# Mutating a nanobody against the chaperone SycN

The starting design is a 117-residue nanobody that sits across a helix and the neighboring strands of its target, the type III secretion chaperone SycN from Verrucomicrobiota.

Target sequence: MTDEIQTFGENIGIPGLAFNKHGVIHLSIENVGELFFETNENHLLIYLLKDYAHDTDSLLWKALNLSHTTTFDFNRLFNPILTENNFLGFLFRFNKNDLQLPDIYKALDQLKELHDLCKIP

Starting nanobody: QVQLQESGGGLVQPGGSLRLSCAASGSIGIILVDGWYRQAPGKQRELVAAISSRGSTEYADSVKGRFTISRDNAKNTVYLQMNSLKPEDTAVYYCTAALSSSRFFYWGQGTQVTVSS

Structure prediction before any mutation:
């Protein structure tokens, strides 16, 4: 898992990408959003948040619907996230021991797709 | 450590009313959003109603005008008032909540609503 995260960081131009003391990596990516990697005892969480400002509540309904209608289409479990400062997004959970570098790229593509689907009327 | 418990389900005649409750307990923090989903036998779970921490509400088209979601923040309880019930409303109803203390949604165990003559 650590080698995969470090390789991902090198591929995007951030050598030495590592979790902080709270087990979190936070990347602010222009035109993409706030990307997080978060580790706990057995899992890695990958989530992408965006500030939709006053649109957050209307998009929340779409996000809740996507989490229950598209799970099988993506062949993985995910859930929406809403933060106290009204950032909205989606989260994927991985087993640390099974994580491969292609899984990270696929998750990022799917996270971007979920945000795009949220915006479709 | 966080638990959601639904109550208020039961058997009711068409045209009748029920009020579902969902109480949250444990290390809750702030409730960011509450929702009600339902699942009828052999069907996919569907979102019925949601209410944000700011009180903004949304409903599925099939229940608009008949169902009302509300929340009592002092009791950490969300309600679903269901009026003009139809046989097609028969399902297990689940509450869910997003909390500031977690990245995951929490789910209740479900309460059965049966609308039958």
């Amino acid at each position: 898992m650590t080698d995969e995260i470090q390789t991902f960081g090198e591929n995007i131009g951030i050598p030495g990408l590592a979790f902080n003391k709270h087990g979190v990596i936070h990347l602010s990516i222009e035109n993409v959003g706030e990307l997080f990697f978060e580790t706990n005892e057995n899992h890695l969480l990958i989530y992408l948040l965006k500030d939709y400002a006053h649109d957050t509540d209307s998009l929340l309904w779409k996000a809740l619907n996507l989490s229950h209608t598209t799970t099988f289409d993506f062949n993985r479990l995910f859930n929406p996230i809403l933060t106290e400062n009204n950032f909205l997004g989606f989260l994927f959970r991985f087993n640390k021991n099974d994580l491969q570098l292609p899984d990270i790229y696929k998750a990022l593509d799917q996270l971007k797709e979920l945000h795009d689907l949220c915006k479709i009327p | 450590q966080v638990q959601l418990q639904e109550s208020g389900g039961g058997l009711v005649q068409p045209g009748g009313s029920l009020r579902l409750s969902c109480a949250a307990s444990g290390s809750i923090g702030i409730i960011l959003v509450d929702g009600w989903y339902r699942q009828a036998p052999g069907k996919q779970r569907e979102l019925v109603a949601a209410i944000s921490s700011r009180g903004s509400t949304e409903y599925a088209d099939s229940v608009k005008g008949r169902f009302t979601i509300s929340r009592d923040n002092a009791k950490n309880t969300v309600y679903l008032q269901m009026n003009s019930l139809k046989p097609e409303d028969t399902a297990v109803y689940y509450c869910t909540a997003a909390l500031s203390s977690s990245r995951f949604f929490y789910w209740g165990q479900g309460t059965q609503v049966t609308v039958s003559s």

Numbering runs sequentially along each chain and follows no antibody scheme. Of the nanobody's three binding loops, CDR1 rests on target L60 and L82 to E84, CDR2 meets target D57, W61 and N86, and CDR3 reaches over the strands bearing target E38, Y47, P80 and R93. The framework also takes part, lying against target W61, L64, N65 and H68.

All structures and binding effects here come from computation, not from measurement. Each mutant is made from, and compared with, the best design so far, called the template.

## 1. What does F104Y do in CDR3?

Result: F104Y leaves predicted affinity about the same, and the template stays. Tyrosine lies against target L45 and R93 just as phenylalanine does, and its added hydroxyl brings no evident benefit.

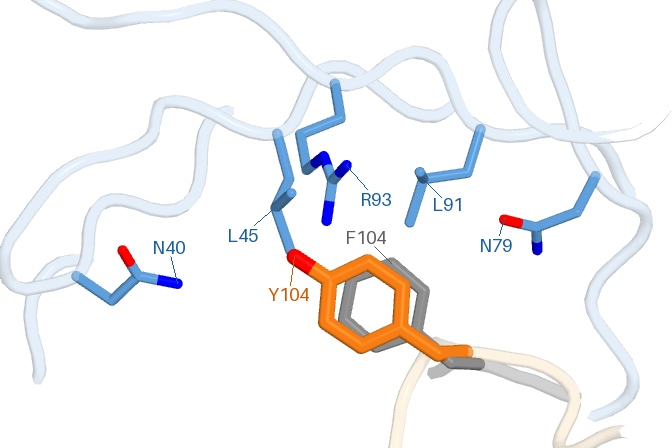
F104Y beside target L45 and R93, with the old side chain in gray, the new one in orange and target residues in blue. The close-ups each come from a single predicted structure, whose polar contacts are dashed; the text goes by what most predictions agree on, which may be fewer bonds.

## 2. How does R103G fare next door?

Result: R103G is predicted to bind worse and is set aside. The template's arginine forms a salt bridge with target E38, hydrogen bonds to target Y47 and N79 (the latter a backbone bond), and touches target L91. Glycine has no side chain to offer, which probably explains the loss, but the mutant cannot be placed reliably, so its contacts are unknown.

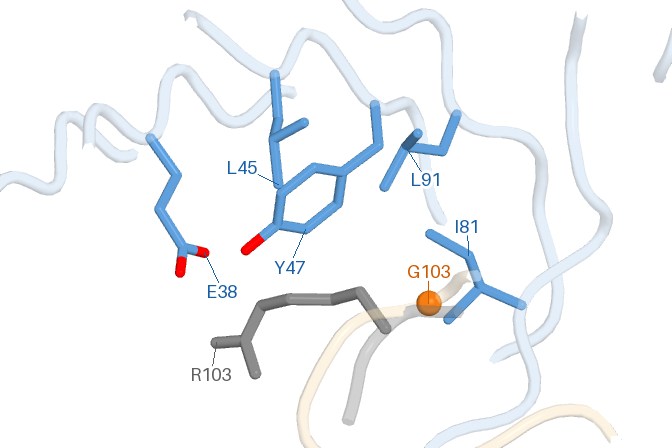
R103G among target E38, Y47 and L91.

## 3. What happens with E58W in CDR2?

Result: Predicted affinity rises with E58W, which joins the template. Glutamate touches only target W61, whereas tryptophan covers both W61 and N65. A broad aromatic ring plausibly suits this face of the helix better than a charged group. Nearby, binder S56 gains a hydrogen bond to target D57, while binder L47 loses touch with target W61.

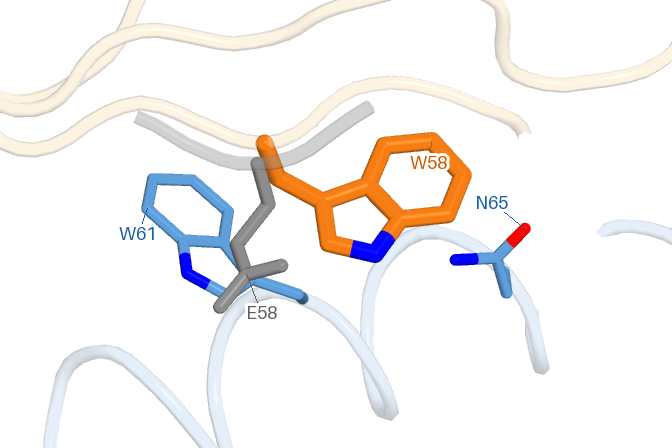
E58W next to target W61 and N65.

## 4. What is the effect of S52R in the same loop?

Result: The S52R mutant is expected to be a stronger binder and becomes the template. Serine hydrogen bonds to target D57 and touches target W61. Arginine forms a salt bridge with D57, hydrogen bonds to target N86, and lies along target D57, L60, W61 and L82. It seems well matched to a site that mixes negative charge with nonpolar surface.

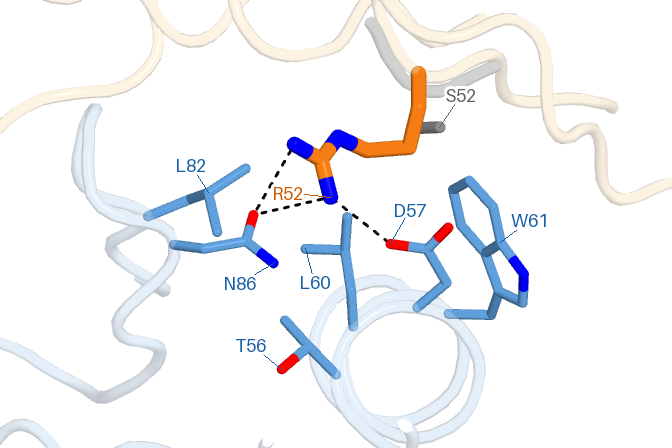
S52R with target D57, L60, W61, L82 and N86.

## 5. What do V33A+A98L do together?

Result: V33A+A98L is computed to be favorable, and both mutations are carried forward. In CDR1, valine 33 rests on target L60 and L82, which alanine only grazes. In CDR3, alanine 98 has no steady partner, but leucine reaches target P80.

Binder R45 also gains a backbone hydrogen bond to target H68 and binder F105 meets target N79, while binder F104 leaves target L91 and binder W107 leaves H68. The smaller residue may make room for the larger, but neither is tested alone, so the credit belongs to the pair.

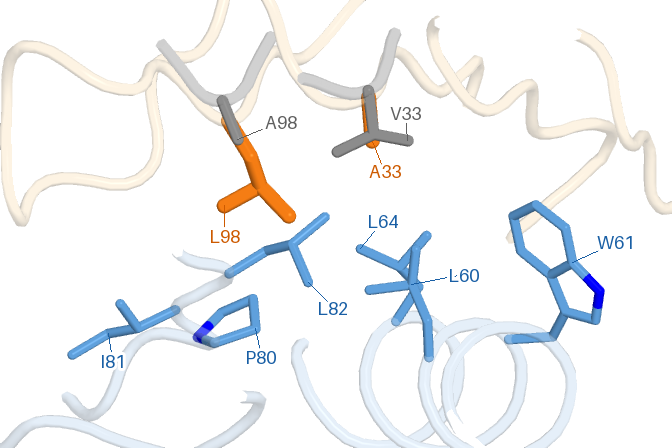
V33A+A98L near target L60, P80 and L82.

## 6. How does I30L+W58E compare with the template?

Result: I30L+W58E is predicted to bind far worse and is dropped. In CDR1, leucine 30 settles against target E84, which isoleucine hardly reaches. Glutamate 58 keeps target W61 but gives up target N65. Among other shifts, binder L47 regains W61 as binder R52 loses it. Removing the tryptophan is the likelier cause, given mutant 3, though this pair cannot separate the two mutations.

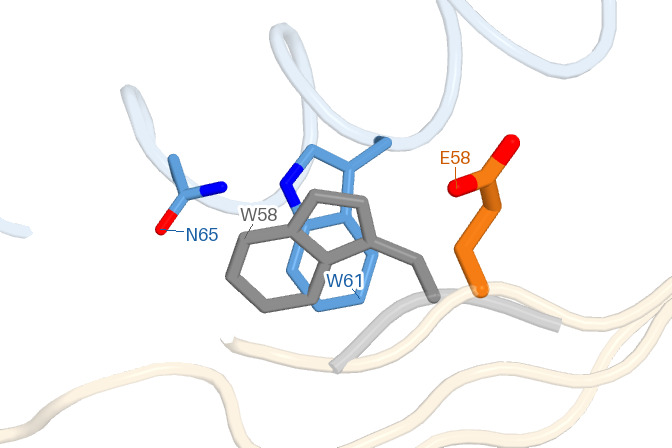
W58E beside target W61 and N65.

## 7. What comes of placing a charge in CDR3 with F104E?

Result: F104E is computed to be roughly neutral, so the template keeps phenylalanine. The ring's contacts with target L45 and R93 give way to a salt bridge with R93, and binder R45 loses its bond to target H68. Gains and losses may cancel, since an ion pair must repay the cost of pulling both charges away from water.

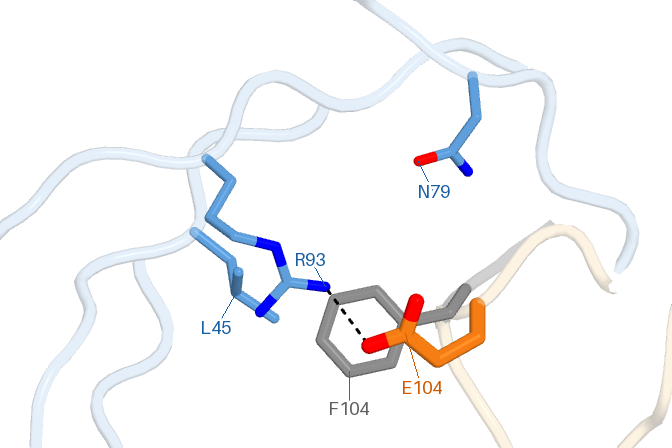
F104E with target L45, N79 and R93.

## 8. How does L98Y affect the design?

Result: Predicted affinity falls sharply with L98Y, and leucine stays. Tyrosine leaves target P80 for target I81 and L82, hydrogen bonding to the L82 backbone. Binder S100 gains a hydrogen bond to target E84, but binder R45, F104 and F105 lose contacts with target H68, L45 and N79, respectively. The bulky ring appears to unsettle CDR3 by more than the new bonds can offset.

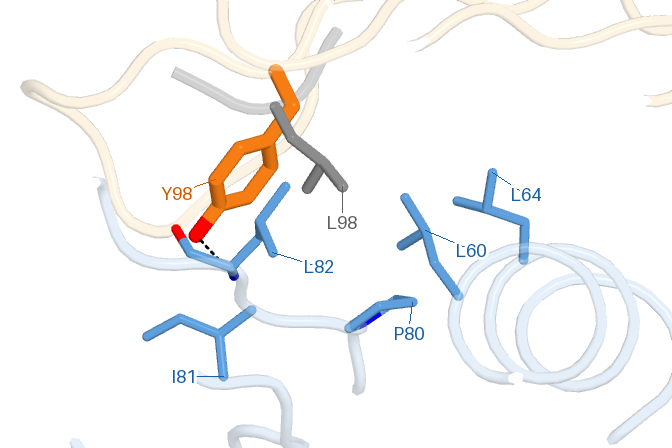
L98Y near target P80, I81 and L82.

## 9. What follows from W58T+R103H?

Result: By the model, W58T+R103H is far less likely to bind, and the template is unchanged. Threonine 58 only brushes target W61 and misses target N65. Histidine 103 still touches target L45 and L91 and picks up target I81 and N79, but it trades the salt bridge with target E38 for a hydrogen bond and loses target Y47. Binder Y37 also loses its hydrogen bond to the backbone of target L64. Either mutation, or both, could be responsible.

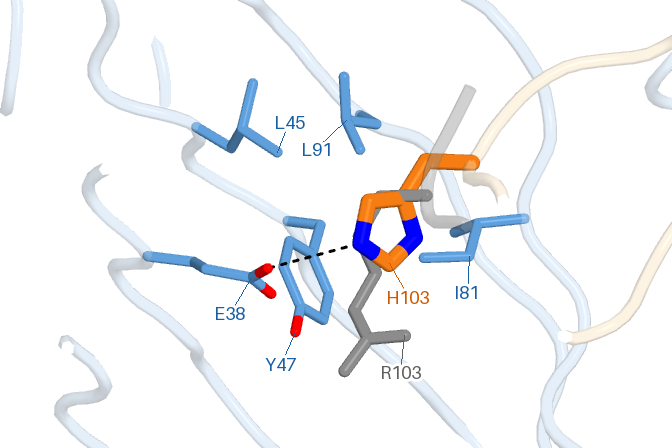
R103H among target E38, L45, Y47, I81 and L91.

## 10. What does the isomer swap L32I do in CDR1?

Result: The L32I mutant is expected to be a weaker binder and is not kept. Leucine spans target L82, T83 and E84, while isoleucine holds only L82. The two are alike in size and hydrophobicity, so shape is the probable cause: branching closer to the backbone seems to cover less of this surface.

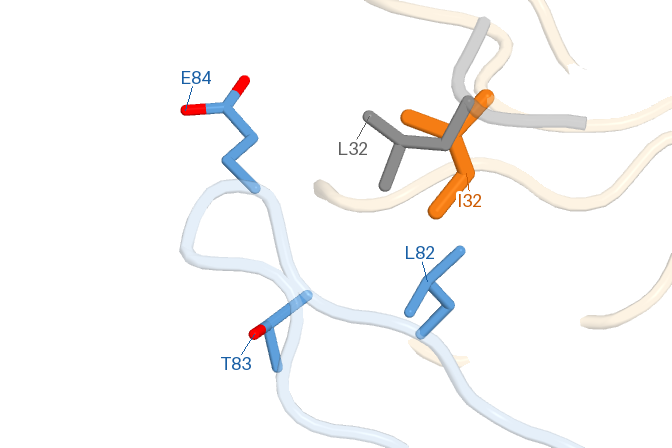
L32I against target L82, T83 and E84.

## 11. How does the pair A33Y+L98V fare?

Result: A33Y+L98V is computed to be strongly unfavorable, and neither mutation is adopted. Tyrosine 33 presses on target L60, L64 and L82, where alanine makes little contact. Valine 98 merely skims target P80 and L82, without leucine's hold on P80. This reverses the direction of the size changes in mutant 5 and suggests that bulk is better placed at 98, though the two effects cannot be separated.

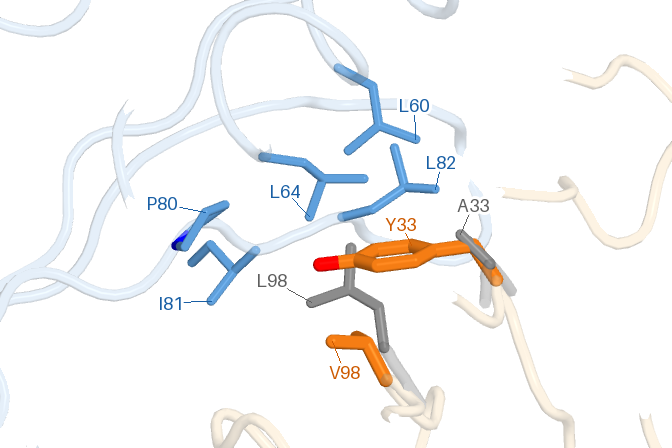
A33Y+L98V with target L60, L64, P80 and L82.

## 12. What happens with W58F+R103N?

Result: Predicted affinity falls with W58F+R103N, so the template stands. Phenylalanine 58 stays on target W61 but falls short of target N65. Asparagine 103 loses arginine's links to target E38, L45 and Y47 and scarcely reaches target L91. Binder L98 and F104 also slip off their partners. Both new side chains may be too short, and asparagine lacks the charge as well, but their shares of the loss are unknown.

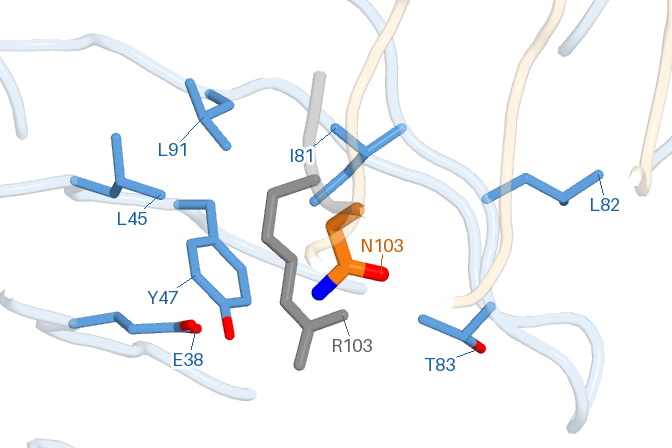
R103N near target E38, L45, Y47 and L91.

## 13. What is the effect of F105Y in CDR3?

Result: F105Y is predicted to bind about as well as the template, which keeps phenylalanine. Either ring lies on target L64, N79 and P80, so the hydroxyl seems to be tolerated. The bond from binder R45 to target H68 disappears, as in mutant 7, again without a clear net cost.

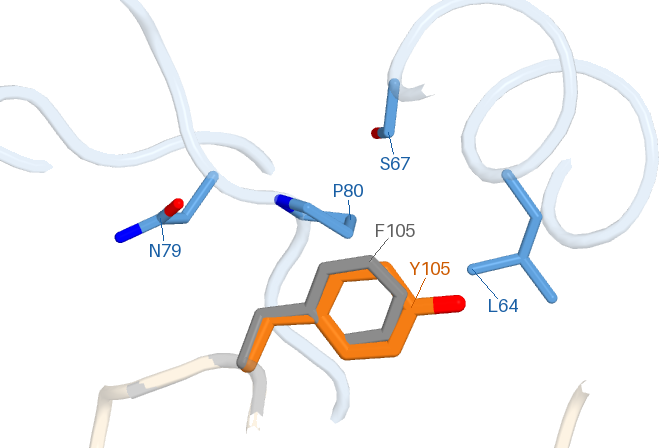
F105Y beside target L64, N79 and P80.

## 14. What does W58E do on its own?

Result: W58E alone makes the design much less likely to bind, by the model, and tryptophan stays. Glutamate only grazes target S58 and W61, where tryptophan covers target W61 and N65. As in mutant 6, binder L47 regains W61 while binder R52 loses it, hinting that the tryptophan also helps seat the arginine. The large predicted loss therefore occurs without I30L.

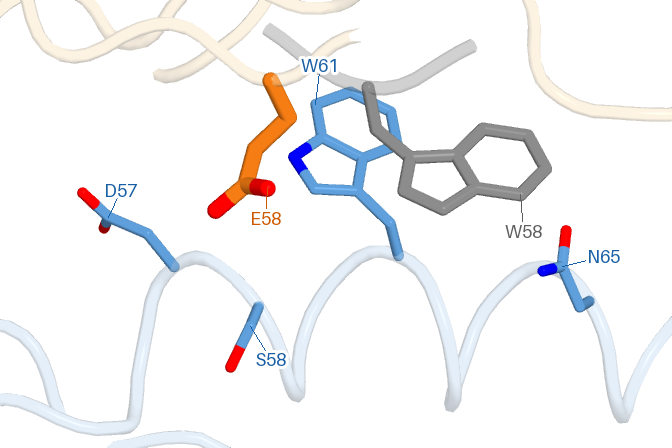
W58E with target D57, S58, W61 and N65.

## 15. How does R54K+F104Y compare?

Result: Predicted affinity holds roughly steady with R54K+F104Y, and the template remains. In CDR2, lysine 54 gives up arginine's salt bridge with target D57 and its hydrogen bond to target N86, which it now just brushes. Tyrosine 104 leaves target L45 and makes only faint contact with target N40 and R93. The contacts do not explain why this costs so little, although binder R52 may cover for R54, since it has the same partners.

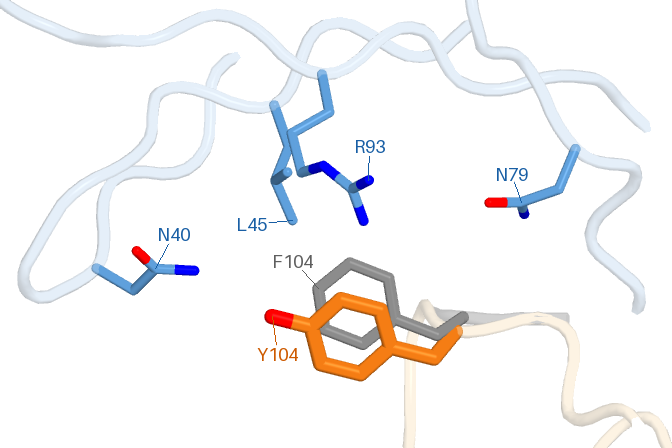
F104Y near target N40, L45 and R93.

## 16. What comes of an aromatic ring, with R103Y?

Result: R103Y is predicted to bind worse and is discarded. Tyrosine rests on target I81 alone, abandoning the salt bridge with target E38, the hydrogen bond to target Y47, and contact with target L45 and L91. Bulk and a hydroxyl apparently cannot replace a long, flexible side chain with a positive tip.

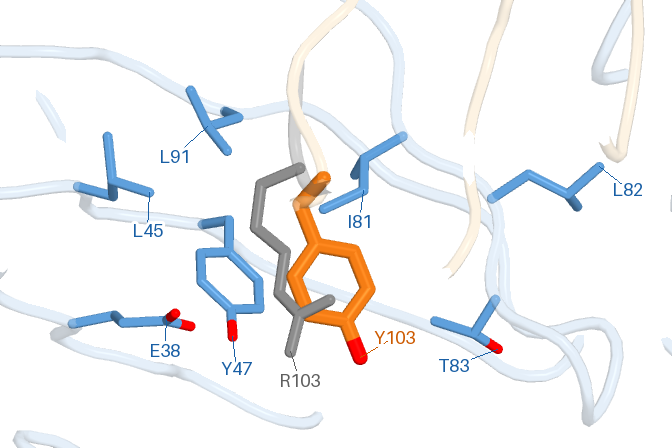
R103Y among target E38, Y47, I81 and L91.

## 17. What do R52K+S56M do in CDR2?

Result: R52K+S56M is computed to be unfavorable and is not carried forward. Lysine 52 keeps the salt bridge with target D57, the hydrogen bond to target N86 and contact with target L60, but loses target W61 and L82. Methionine 56 exchanges serine's hydrogen bond to D57 for glancing contact with D57 and W61. Binder R54 also loses its bridge to D57, and binder F104 leaves target R93. The network around D57 seems to loosen, though neither mutation can be singled out.

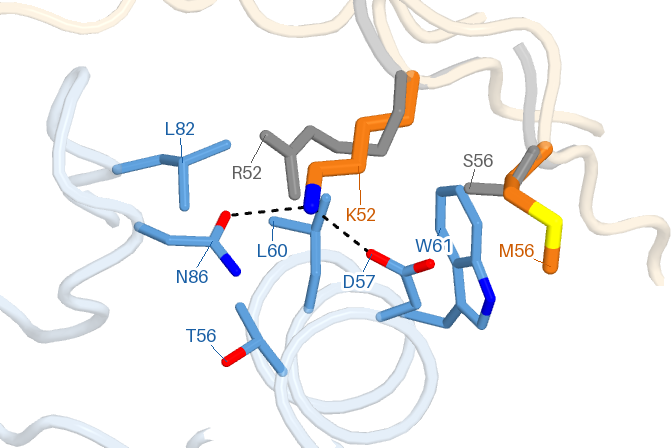
R52K+S56M with target D57, L60, W61, L82 and N86.

## Which design comes out best?

The best is mutant 5, which carries V33A+S52R+E58W+A98L. It is predicted to bind far better than the starting nanobody, and its interface is modelled with confidence.

Final nanobody: QVQLQESGGGLVQPGGSLRLSCAASGSIGIILADGWYRQAPGKQRELVAAIRSRGSTWYADSVKGRFTISRDNAKNTVYLQMNSLKPEDTAVYYCTALLSSSRFFYWGQGTQVTVSS

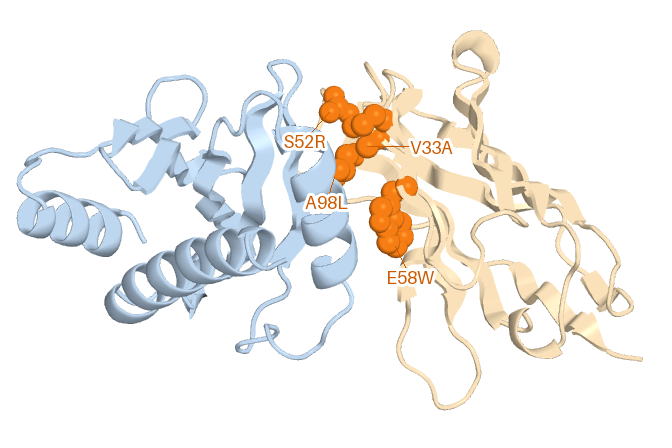
The whole final complex, with the target in pale blue, the binder in pale orange and the side chains that differ from the start as orange spheres.

## What does this target want from a binder?

On the target's helix, the predictions favor a large aromatic side chain at binder position 58, where tryptophan covers target W61 and N65. They also favor arginine at binder 52 and 103, each pairing with an acidic target residue (D57 and E38, respectively) while lying along nonpolar neighbors.

Along target P80 to E84, shape appears to matter. The favored arrangement is leucine at binder 32, together with leucine at 98 paired with a small alanine at 33. Other binder positions look more forgiving: 104 accepts phenylalanine, tyrosine or glutamate, 105 accepts either ring tried, and 54 accepts lysine, at least alongside F104Y.

The predictions argue against glutamate at binder 58, tyrosine at 98, isoleucine at 32 and replacing the arginine at 103, as well as the pairs A33Y+L98V and R52K+S56M. They favor new contacts that leave the main ones in place, since a hydrogen bond or salt bridge gained at the expense of existing packing, as in L98Y and F104E, brings no predicted benefit.